# Editing a minibinder against a Phascolarctobacterium LpdD-like protein

The target was the LpdD-like chaperone-like domain-containing protein from Phascolarctobacterium.

Target sequence: MATVAGNIELSVTVFLCGEDLNVSVVGGSKGHIGACAIAFLLGKNIEANLTVIDRHKEGALAEDTAKKLTSLFSCVATVSVGIHIDNAEKEEIKLLVRNFEQCIKILIKKLRKII

Starting binder sequence: MELVGVEFREESEDNATVRLTLVEPVSEGREIENELIILRRGGQLTLFLRRRRGASTRSRRARARAARRRIAALRRSRSPTARRLGRIAARVSN

Folding the sequences together gives this model.
């Protein structure tokens, strides 16, 4: 899926698992999982567990998104991020992050109307 | 965003899909298309969202009118699954 700001397409899939959320974000030239995070409530705190396979950028995106979903929907949220760009430049990485944030923003807006 | 496309396919009572095309204006008159697919299978919902650069800005109002009529038709359908997905489509399109 691409936003106005970039050529990097991102696709987001959400499986509603009862009250919990399974989220997969894929994009770029070749699908490849780089990180996965799970977030959940433990008392008043949001806890997260992150596994990074390939890149710190995907790790931060996965963890931040999982925590945000848990915060907004009071649920367990898993977020898997698989984005691959051959020889990415700094500007392409900035555009990727903007695309990712916009996709998640839209997703949250739609989820609020369904859940 | 404005709904400009609705496609519905029902394989069975427990297996149906509605695909929504929603457009948003971007600077300089270009459209970004948001494809939202809502799949119902065995009582489970799956959402798929893809954003891409739109191909055309022509006929936006005509497409929007047709899409709204399509949702209304789903909501009047004899199929309970079509009615449910039609209601969900209406909510996410507003």
């Amino acid at each position: 899926m691409a936003t106005v700001a970039g050529n990097i397409e991102l696709s987001v899939t959400v499986f509603l698992c009862g009250e919990d959320l399974n989220v997969s974000v894929v994009g770029g030239s070749k699908g490849h999982i780089g990180a996965c995070a799970i977030a959940f409530l433990l008392g008043k705190n949001i806890e997260a567990n992150l596994t990074v396979i390939d890149r710190h950028k995907e790790g931060a995106l996965a963890e931040d998104t999982a925590k945000k979903l848990t915060s907004l929907f009071s649920c367990v949220a898993t977020v898997s991020v698989g984005i691959h760009i051959d020889n990415a430049e700094k500007e392409e990485i900035k555009l990727l992050v903007r695309n990712f944030e916009q996709c998640i923003k839209i997703l949250i807006k739609k989820l609020r109307k369904i859940i | 965003m404005e709904l400009v496309g609705v496609e519905f396919r029902e394989e069975s009572e427990d297996n149906a899909t509605v695909r929504l095309t929603l457009v948003e204006p971007v600077s300089e008159g270009r459209e970004i298309e948001n494809e939202l697919i809502i799949l119902r299978r065995g009582g489970q919902l799956t959402l798929f969202l893809r954003r891409r650069r739109g191909a055309s800005t022509r006929s936006r109002r005509a497409r929007a009118r047709a899409a709204r009529r399509r949702i209304a038709a789903l909501r009047r359908s004899r199929s309970p699954t079509a009615r449910r997905l039609g209601r969900i489509a209406a909510r996410v399109s507003n």

All structures and changes in binding described here were predicted by computation, and none was measured.

## Design 1: R50I and V92W

The starting binder served as the first template, and with R50I and V92W its predicted binding was much weaker. On binder strand 4, R50 had only grazed the target's L10 and S11, whereas isoleucine rested against E9 and S11. On binder helix 2, tryptophan kept valine's backbone hydrogen bond to target K110 and its contact with I114, and engaged K110 further.

Elsewhere, gains such as a salt bridge from binder R52 to target E9 came with losses: binder L49 left target L107, and binder N94 lost its hydrogen bond to target K113. The bulky indole may have shifted the binder, but either edit could have been responsible.

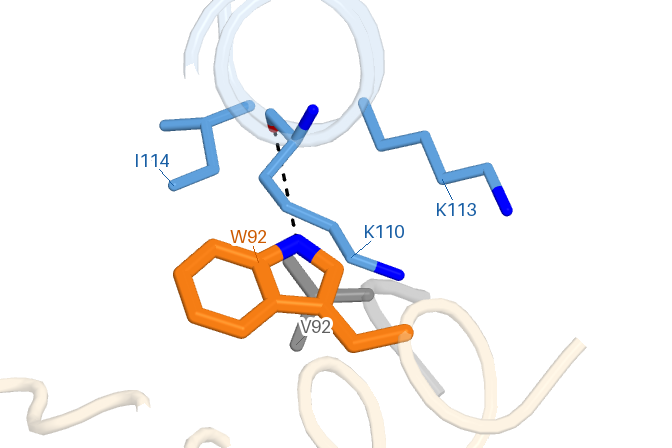
V92W beside target K110, K113 and I114, with the old side chain in gray, the new one in orange and target residues in blue. These views use one predicted model apiece and draw its polar contacts as dashes; the discussion ignores those that don't recur across predictions.

## Design 2: L49I

L49I, on strand 4, scored below the template. Both residues made backbone hydrogen bonds with V12 on the target's strand and lay against I106 and L107 on its helix, and binder R51 gained a hydrogen bond to target N99. The contacts therefore did not explain the drop, though isoleucine branches closer to the backbone and may have fitted the space less well.

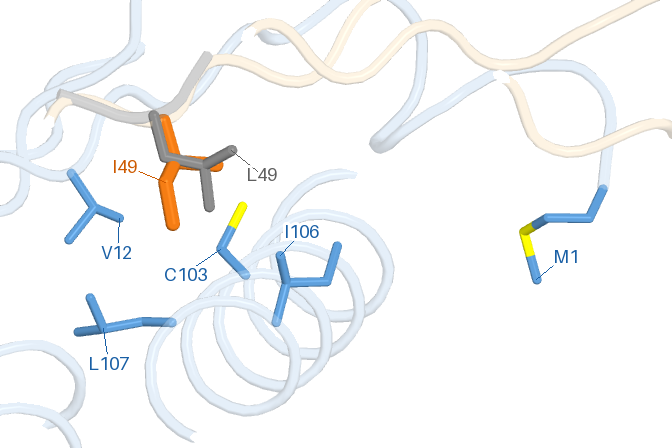
L49I among target V12, C103, I106 and L107.

## Design 3: E13P and D14E

Together, E13P and D14E left predicted binding about the same. These binder loop positions made no lasting contact with the target before or after, which probably explained the indifference. Neither edit was kept.

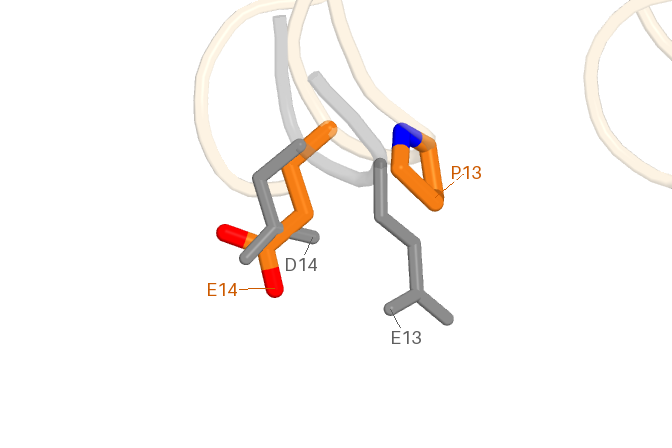
E13P and D14E, with no target residue near enough to be shown.

## Design 4: R51H

With R51H on strand 4, the modelled interaction got weaker. Arginine had lain against C103 and I106 on the target's helix. Histidine kept the C103 contact and added backbone hydrogen bonding with target L10, but no longer reached I106. Arginine's long aliphatic stem can cover nonpolar surface, and the extra strand pairing apparently did not make up for a shorter side chain.

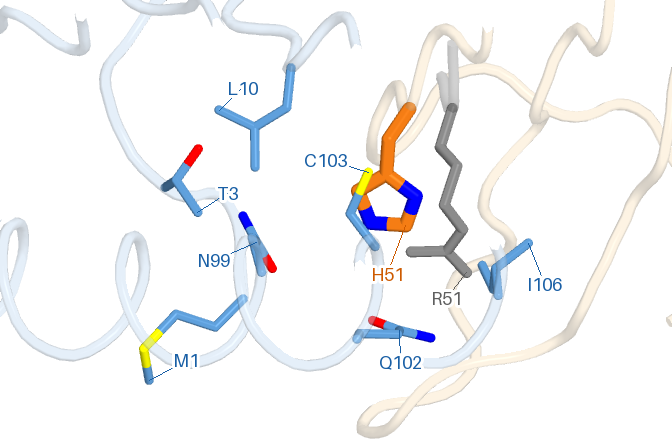
R51H with nearby target residues, including L10, N99, Q102, C103 and I106.

## Design 5: T46W

T46W made the binder less likely to bind, by the model. This strand 4 threonine had rested on target F15. Tryptophan touched both F15 and T13, and the neighboring binder L47 picked up target L111. The added contacts gave no reason for the decline, but they showed that touching more of the target did not guarantee a better prediction.

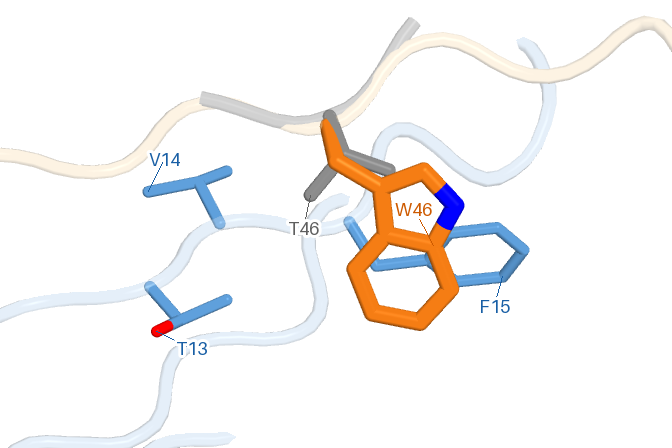
T46W next to target T13, V14 and F15.

## Design 6: R52L and V92L

The pairing of R52L with V92L was predicted to diminish binding. On strand 4, leucine settled against target E9, which arginine had only brushed, but this removed a positive charge near an acidic side chain. On helix 2, L92 kept valine's contacts and also leaned on target K110, while binder I88 lost touch with target I114. Either the lost charge or the altered helix packing could have mattered.

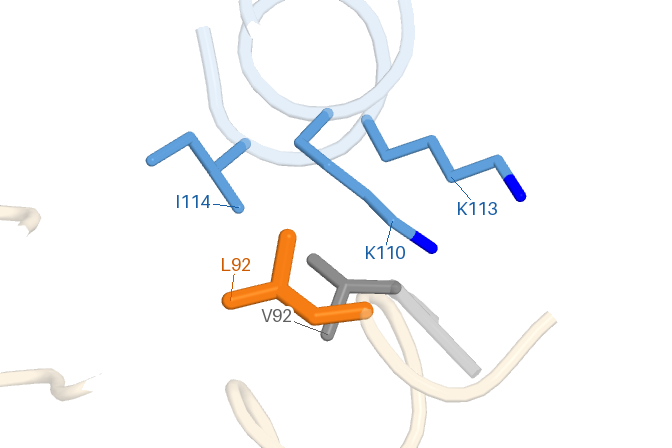
V92L near target K110, K113 and I114.

## Design 7: L49K

Predicted binding was far weaker with L49K. Leucine had paired its backbone with target V12 and set its side chain against target I106 and L107. With lysine, the binder could not be placed reliably, so there were no new contacts to interpret. The likely cause was the cost of burying a charge among hydrophobic residues. Taken with L49I, this suggested a site sensitive to both shape and polarity.

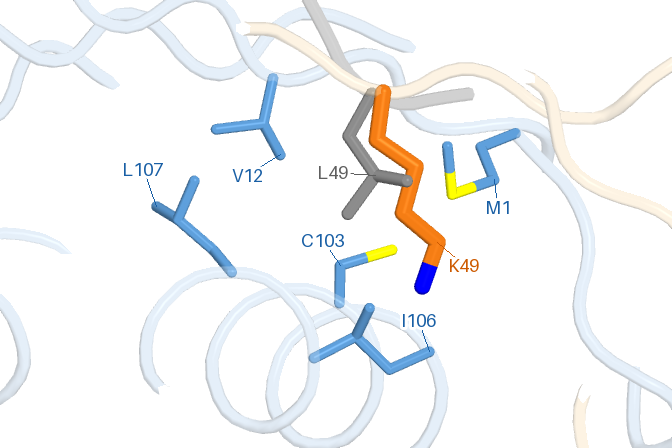
L49K overlaid on the template's pose, among target V12, C103, I106 and L107.

## Design 8: R91E

R91E, a charge reversal on helix 2, scored below the template. Arginine had made only glancing contact with target K113. Glutamate formed a backbone hydrogen bond to that lysine, and binder R51 gained a hydrogen bond to target N99. An acid near a lysine might have seemed attractive, but no salt bridge appeared, and the contacts left the decline unexplained.

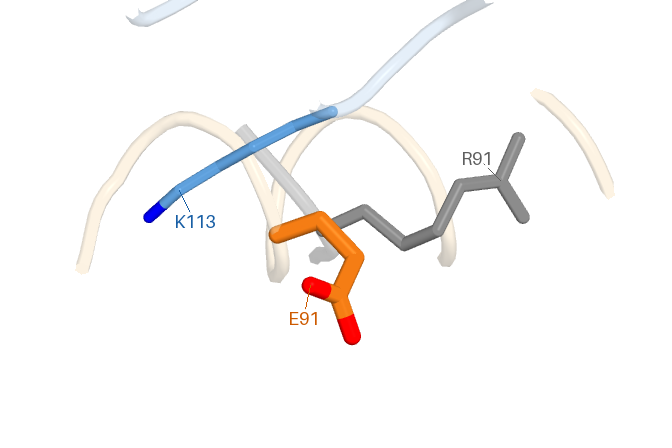
R91E beside target K113.

## Design 9: F48N

With F48N on strand 4, predicted binding was stronger. Phenylalanine had sat against target S11, a small polar partner for a large nonpolar ring. Asparagine instead hydrogen-bonded to target S11 and T13. Nearby, binder L45 came to rest on target L16, and binder R50 on target S11.

Side chains alternate sides along a strand, so while binder L49 faced hydrophobic helix residues, position 48 faced hydroxyl groups. An amide, able to donate and accept hydrogen bonds, plausibly suited that face better. This design became the template.

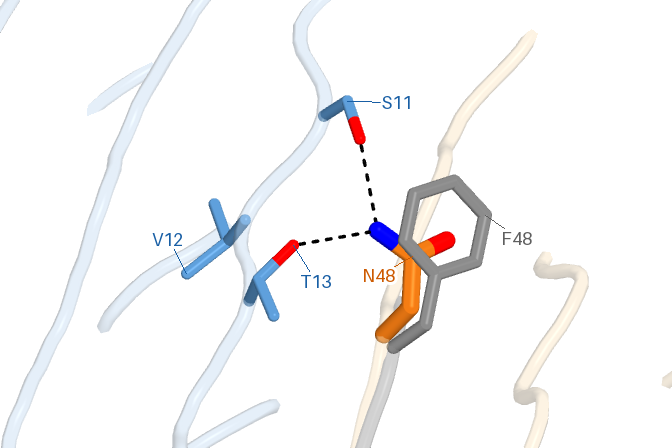
F48N alongside target S11, V12 and T13.

## Design 10: L22F

L22F, on strand 2, was predicted to boost binding. Leucine had scarcely reached target K110, whereas phenylalanine lay against it, and binder L36 on strand 3 now met the same lysine. Lysine carries a run of nonpolar methylene groups below its charged tip, and the larger ring probably filled a gap beside them. L22F joined F48N in the template.

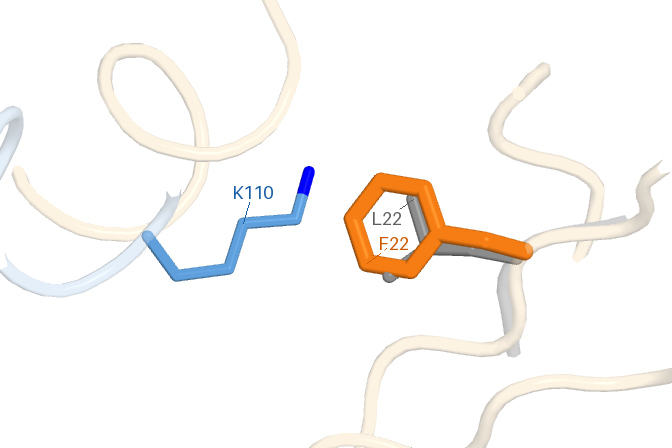
L22F next to target K110.

## Design 11: N48S and N94E

The design carrying N48S and N94E scored about level with the template. Serine kept the hydrogen bond to target T13 but not to S11, and glutamate at the binder's C-terminus preserved the backbone hydrogen bond to target K113. Contact with target F15 passed from binder Q44 to T46. Unless the edits offset each other, another small polar residue seemed acceptable at position 48. The template stayed as it was.

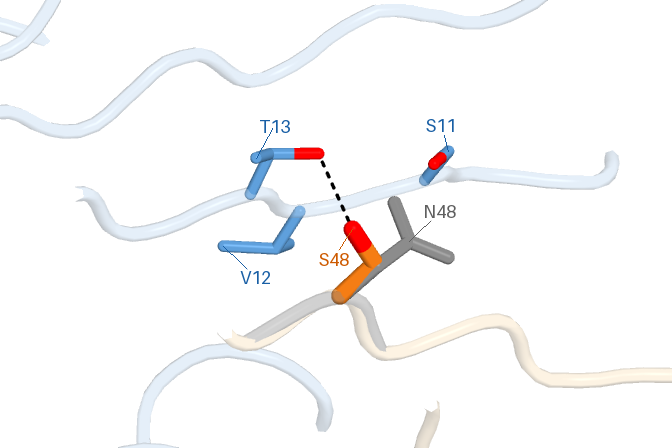
N48S facing target S11, V12 and T13.

## Design 12: R53A

R53A made no appreciable difference to predicted binding. This strand 4 arginine had only skimmed target A5, and alanine had no stable contact, so the side chain seemed to contribute little in this template. The edit was not carried forward.

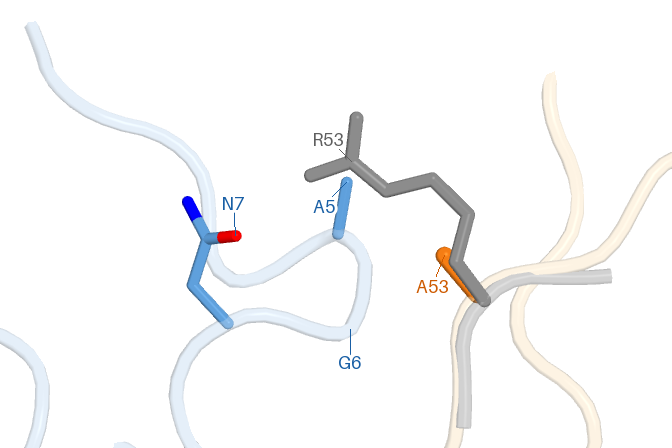
R53A near target A5, G6 and N7.

## Design 13: V92L

On its own, V92L weakened the modelled interaction. In this template both valine and leucine made the backbone hydrogen bond to target K110 and touched K110 and I114. The difference lay a helical turn away, where binder I88 lost target I114, as in design 6. The longer side chain may have propped helix 2 away from the target.

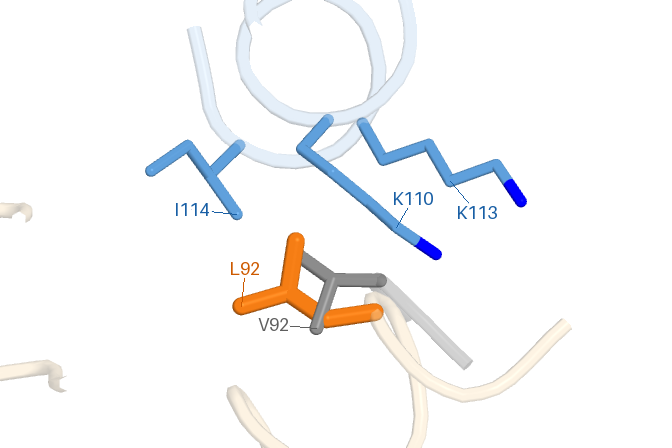
V92L with target K110, K113 and I114.

## Design 14: N34H and L36I

N34H and L36I, both on strand 3, scored far below the template. Histidine rested on target I106, which asparagine had hardly touched, and isoleucine kept leucine's contact with target K110. Around them, binder F22 lost target K110 and binder L47 lost target I114. Target F15 swapped binder Q44 for T46, and binder N48 gained a hydrogen bond to the backbone of target V12. Disturbed packing along the target's helix was a plausible cause, though it could not be assigned to one edit.

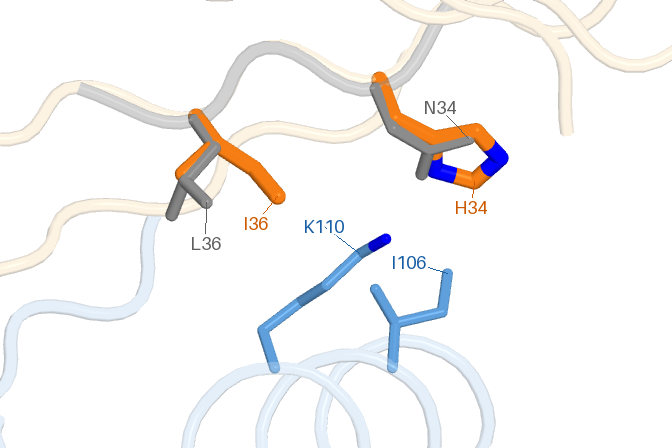
N34H and L36I beside target I106 and K110.

## Design 15: N34V and R51Y

Combining N34V with R51Y made the binder more likely to bind, by the model. Valine gave target I106 a compact nonpolar partner. In the template, R51 had hydrogen-bonded to target N99 and touched Q102 and C103. Tyrosine spread across target L10, N99, Q102, C103 and I106, hydrogen-bonded to Q102 and paired its backbone with L10. Among other shifts, binder R52 settled on target E9, while binder L45 lost its backbone pairing with target L16 and binder L49 lost target C103.

Histidine at position 51 had also paired with target L10, so tyrosine's wider reach across strand and helix seemed a likelier advantage than that bond alone. Neither edit was tested separately, however, and both entered the template.

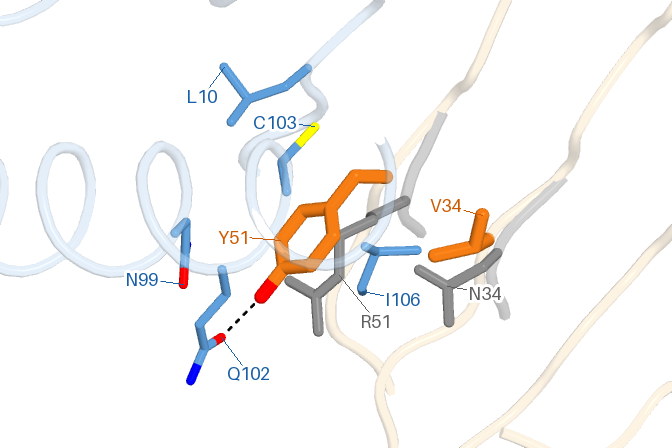
R51Y and N34V among target L10, N99, Q102, C103 and I106.

## Design 16: L39E and R53A

Predicted binding was weaker with L39E and R53A. Position 39, on strand 3, had no persistent target contact in either form. Alanine at 53 removed a positive charge that now lay near target R98 and allowed backbone pairing with target I8, both seemingly helpful. However, target Q102 lost its hydrogen bond from binder Y51, while gaining contact with binder I32.

Because R53A had been neutral earlier, L39E was a reasonable suspect, perhaps through an effect on the binder's own fold. The template had changed since then, so this remained uncertain.

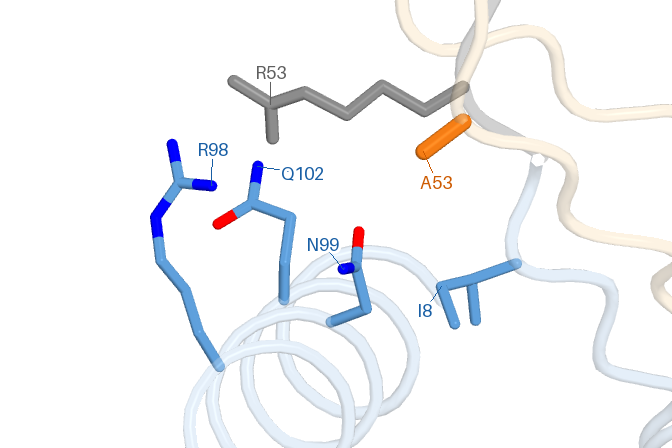
R53A with target I8, R98, N99 and Q102.

## Design 17: V92L

Placed in the template carrying V34 and Y51, V92L was again predicted to diminish binding. Leucine kept valine's contacts and added packing against target K110, but binder L47 and I88 both came away from target I114. Every design with L92 had lost that I88 contact, supporting the idea that a larger residue here displaced its neighbors. Valine was retained.

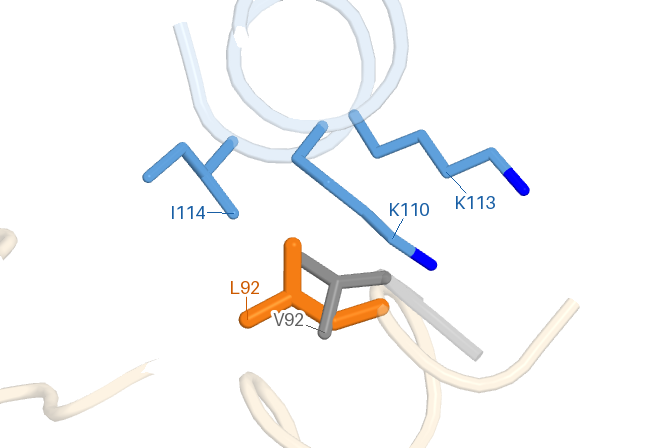
V92L alongside target K110, K113 and I114.

## The final binder: L22F, N34V, F48N and R51Y

Design 15 was the best overall, carrying L22F, N34V, F48N and R51Y. Its predicted binding was much stronger than that of the starting binder, and its interface was modelled with confidence.

Final binder sequence: MELVGVEFREESEDNATVRLTFVEPVSEGREIEVELIILRRGGQLTLNLRYRRGASTRSRRARARAARRRIAALRRSRSPTARRLGRIAARVSN

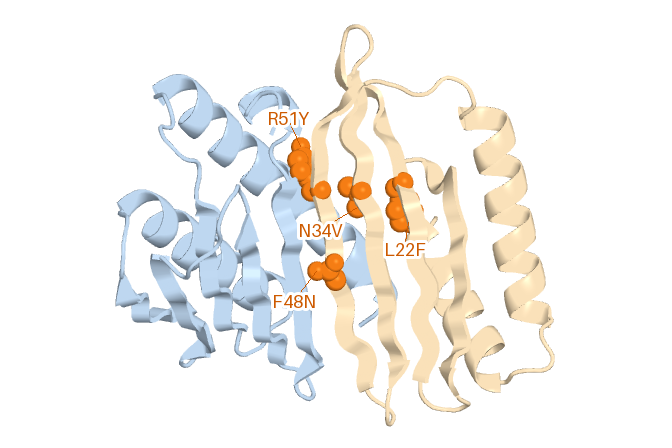
The whole final complex, with the target in pale blue, the binder in pale orange and the side chains from L22F, N34V, F48N and R51Y as orange spheres.

## What this target wanted from a binder

The predictions favored a binder strand running along the target's strand, with the backbones of binder L47, L49 and Y51 paired to target V14, V12 and L10. The side chains facing the target's helix were best hydrophobic or aromatic. Leucine outperformed isoleucine at 49, and tyrosine at 51 did well in company with valine at 34. On the opposite face, position 48 favored a small polar residue beside target S11 and T13, while binder R50 and R52 formed salt bridges with target E9.

Along the target's helix, the predictions favored phenylalanine at binder position 22 against target K110, and a compact valine at 92 that shared target I114 with binder I88 and L47. The binder's loop at 13 and 14 appeared to matter little.

The changes to avoid in the binder, by the model, were lysine at 49 above all, along with histidine at 51, tryptophan at 46, glutamate at 91 and larger residues at 92. The pairs N34H with L36I and L39E with R53A were also disfavored. Many designs with weaker predicted binding had gained contacts, so the better guide was whether a side chain matched the local chemistry and left its neighbors seated on the target.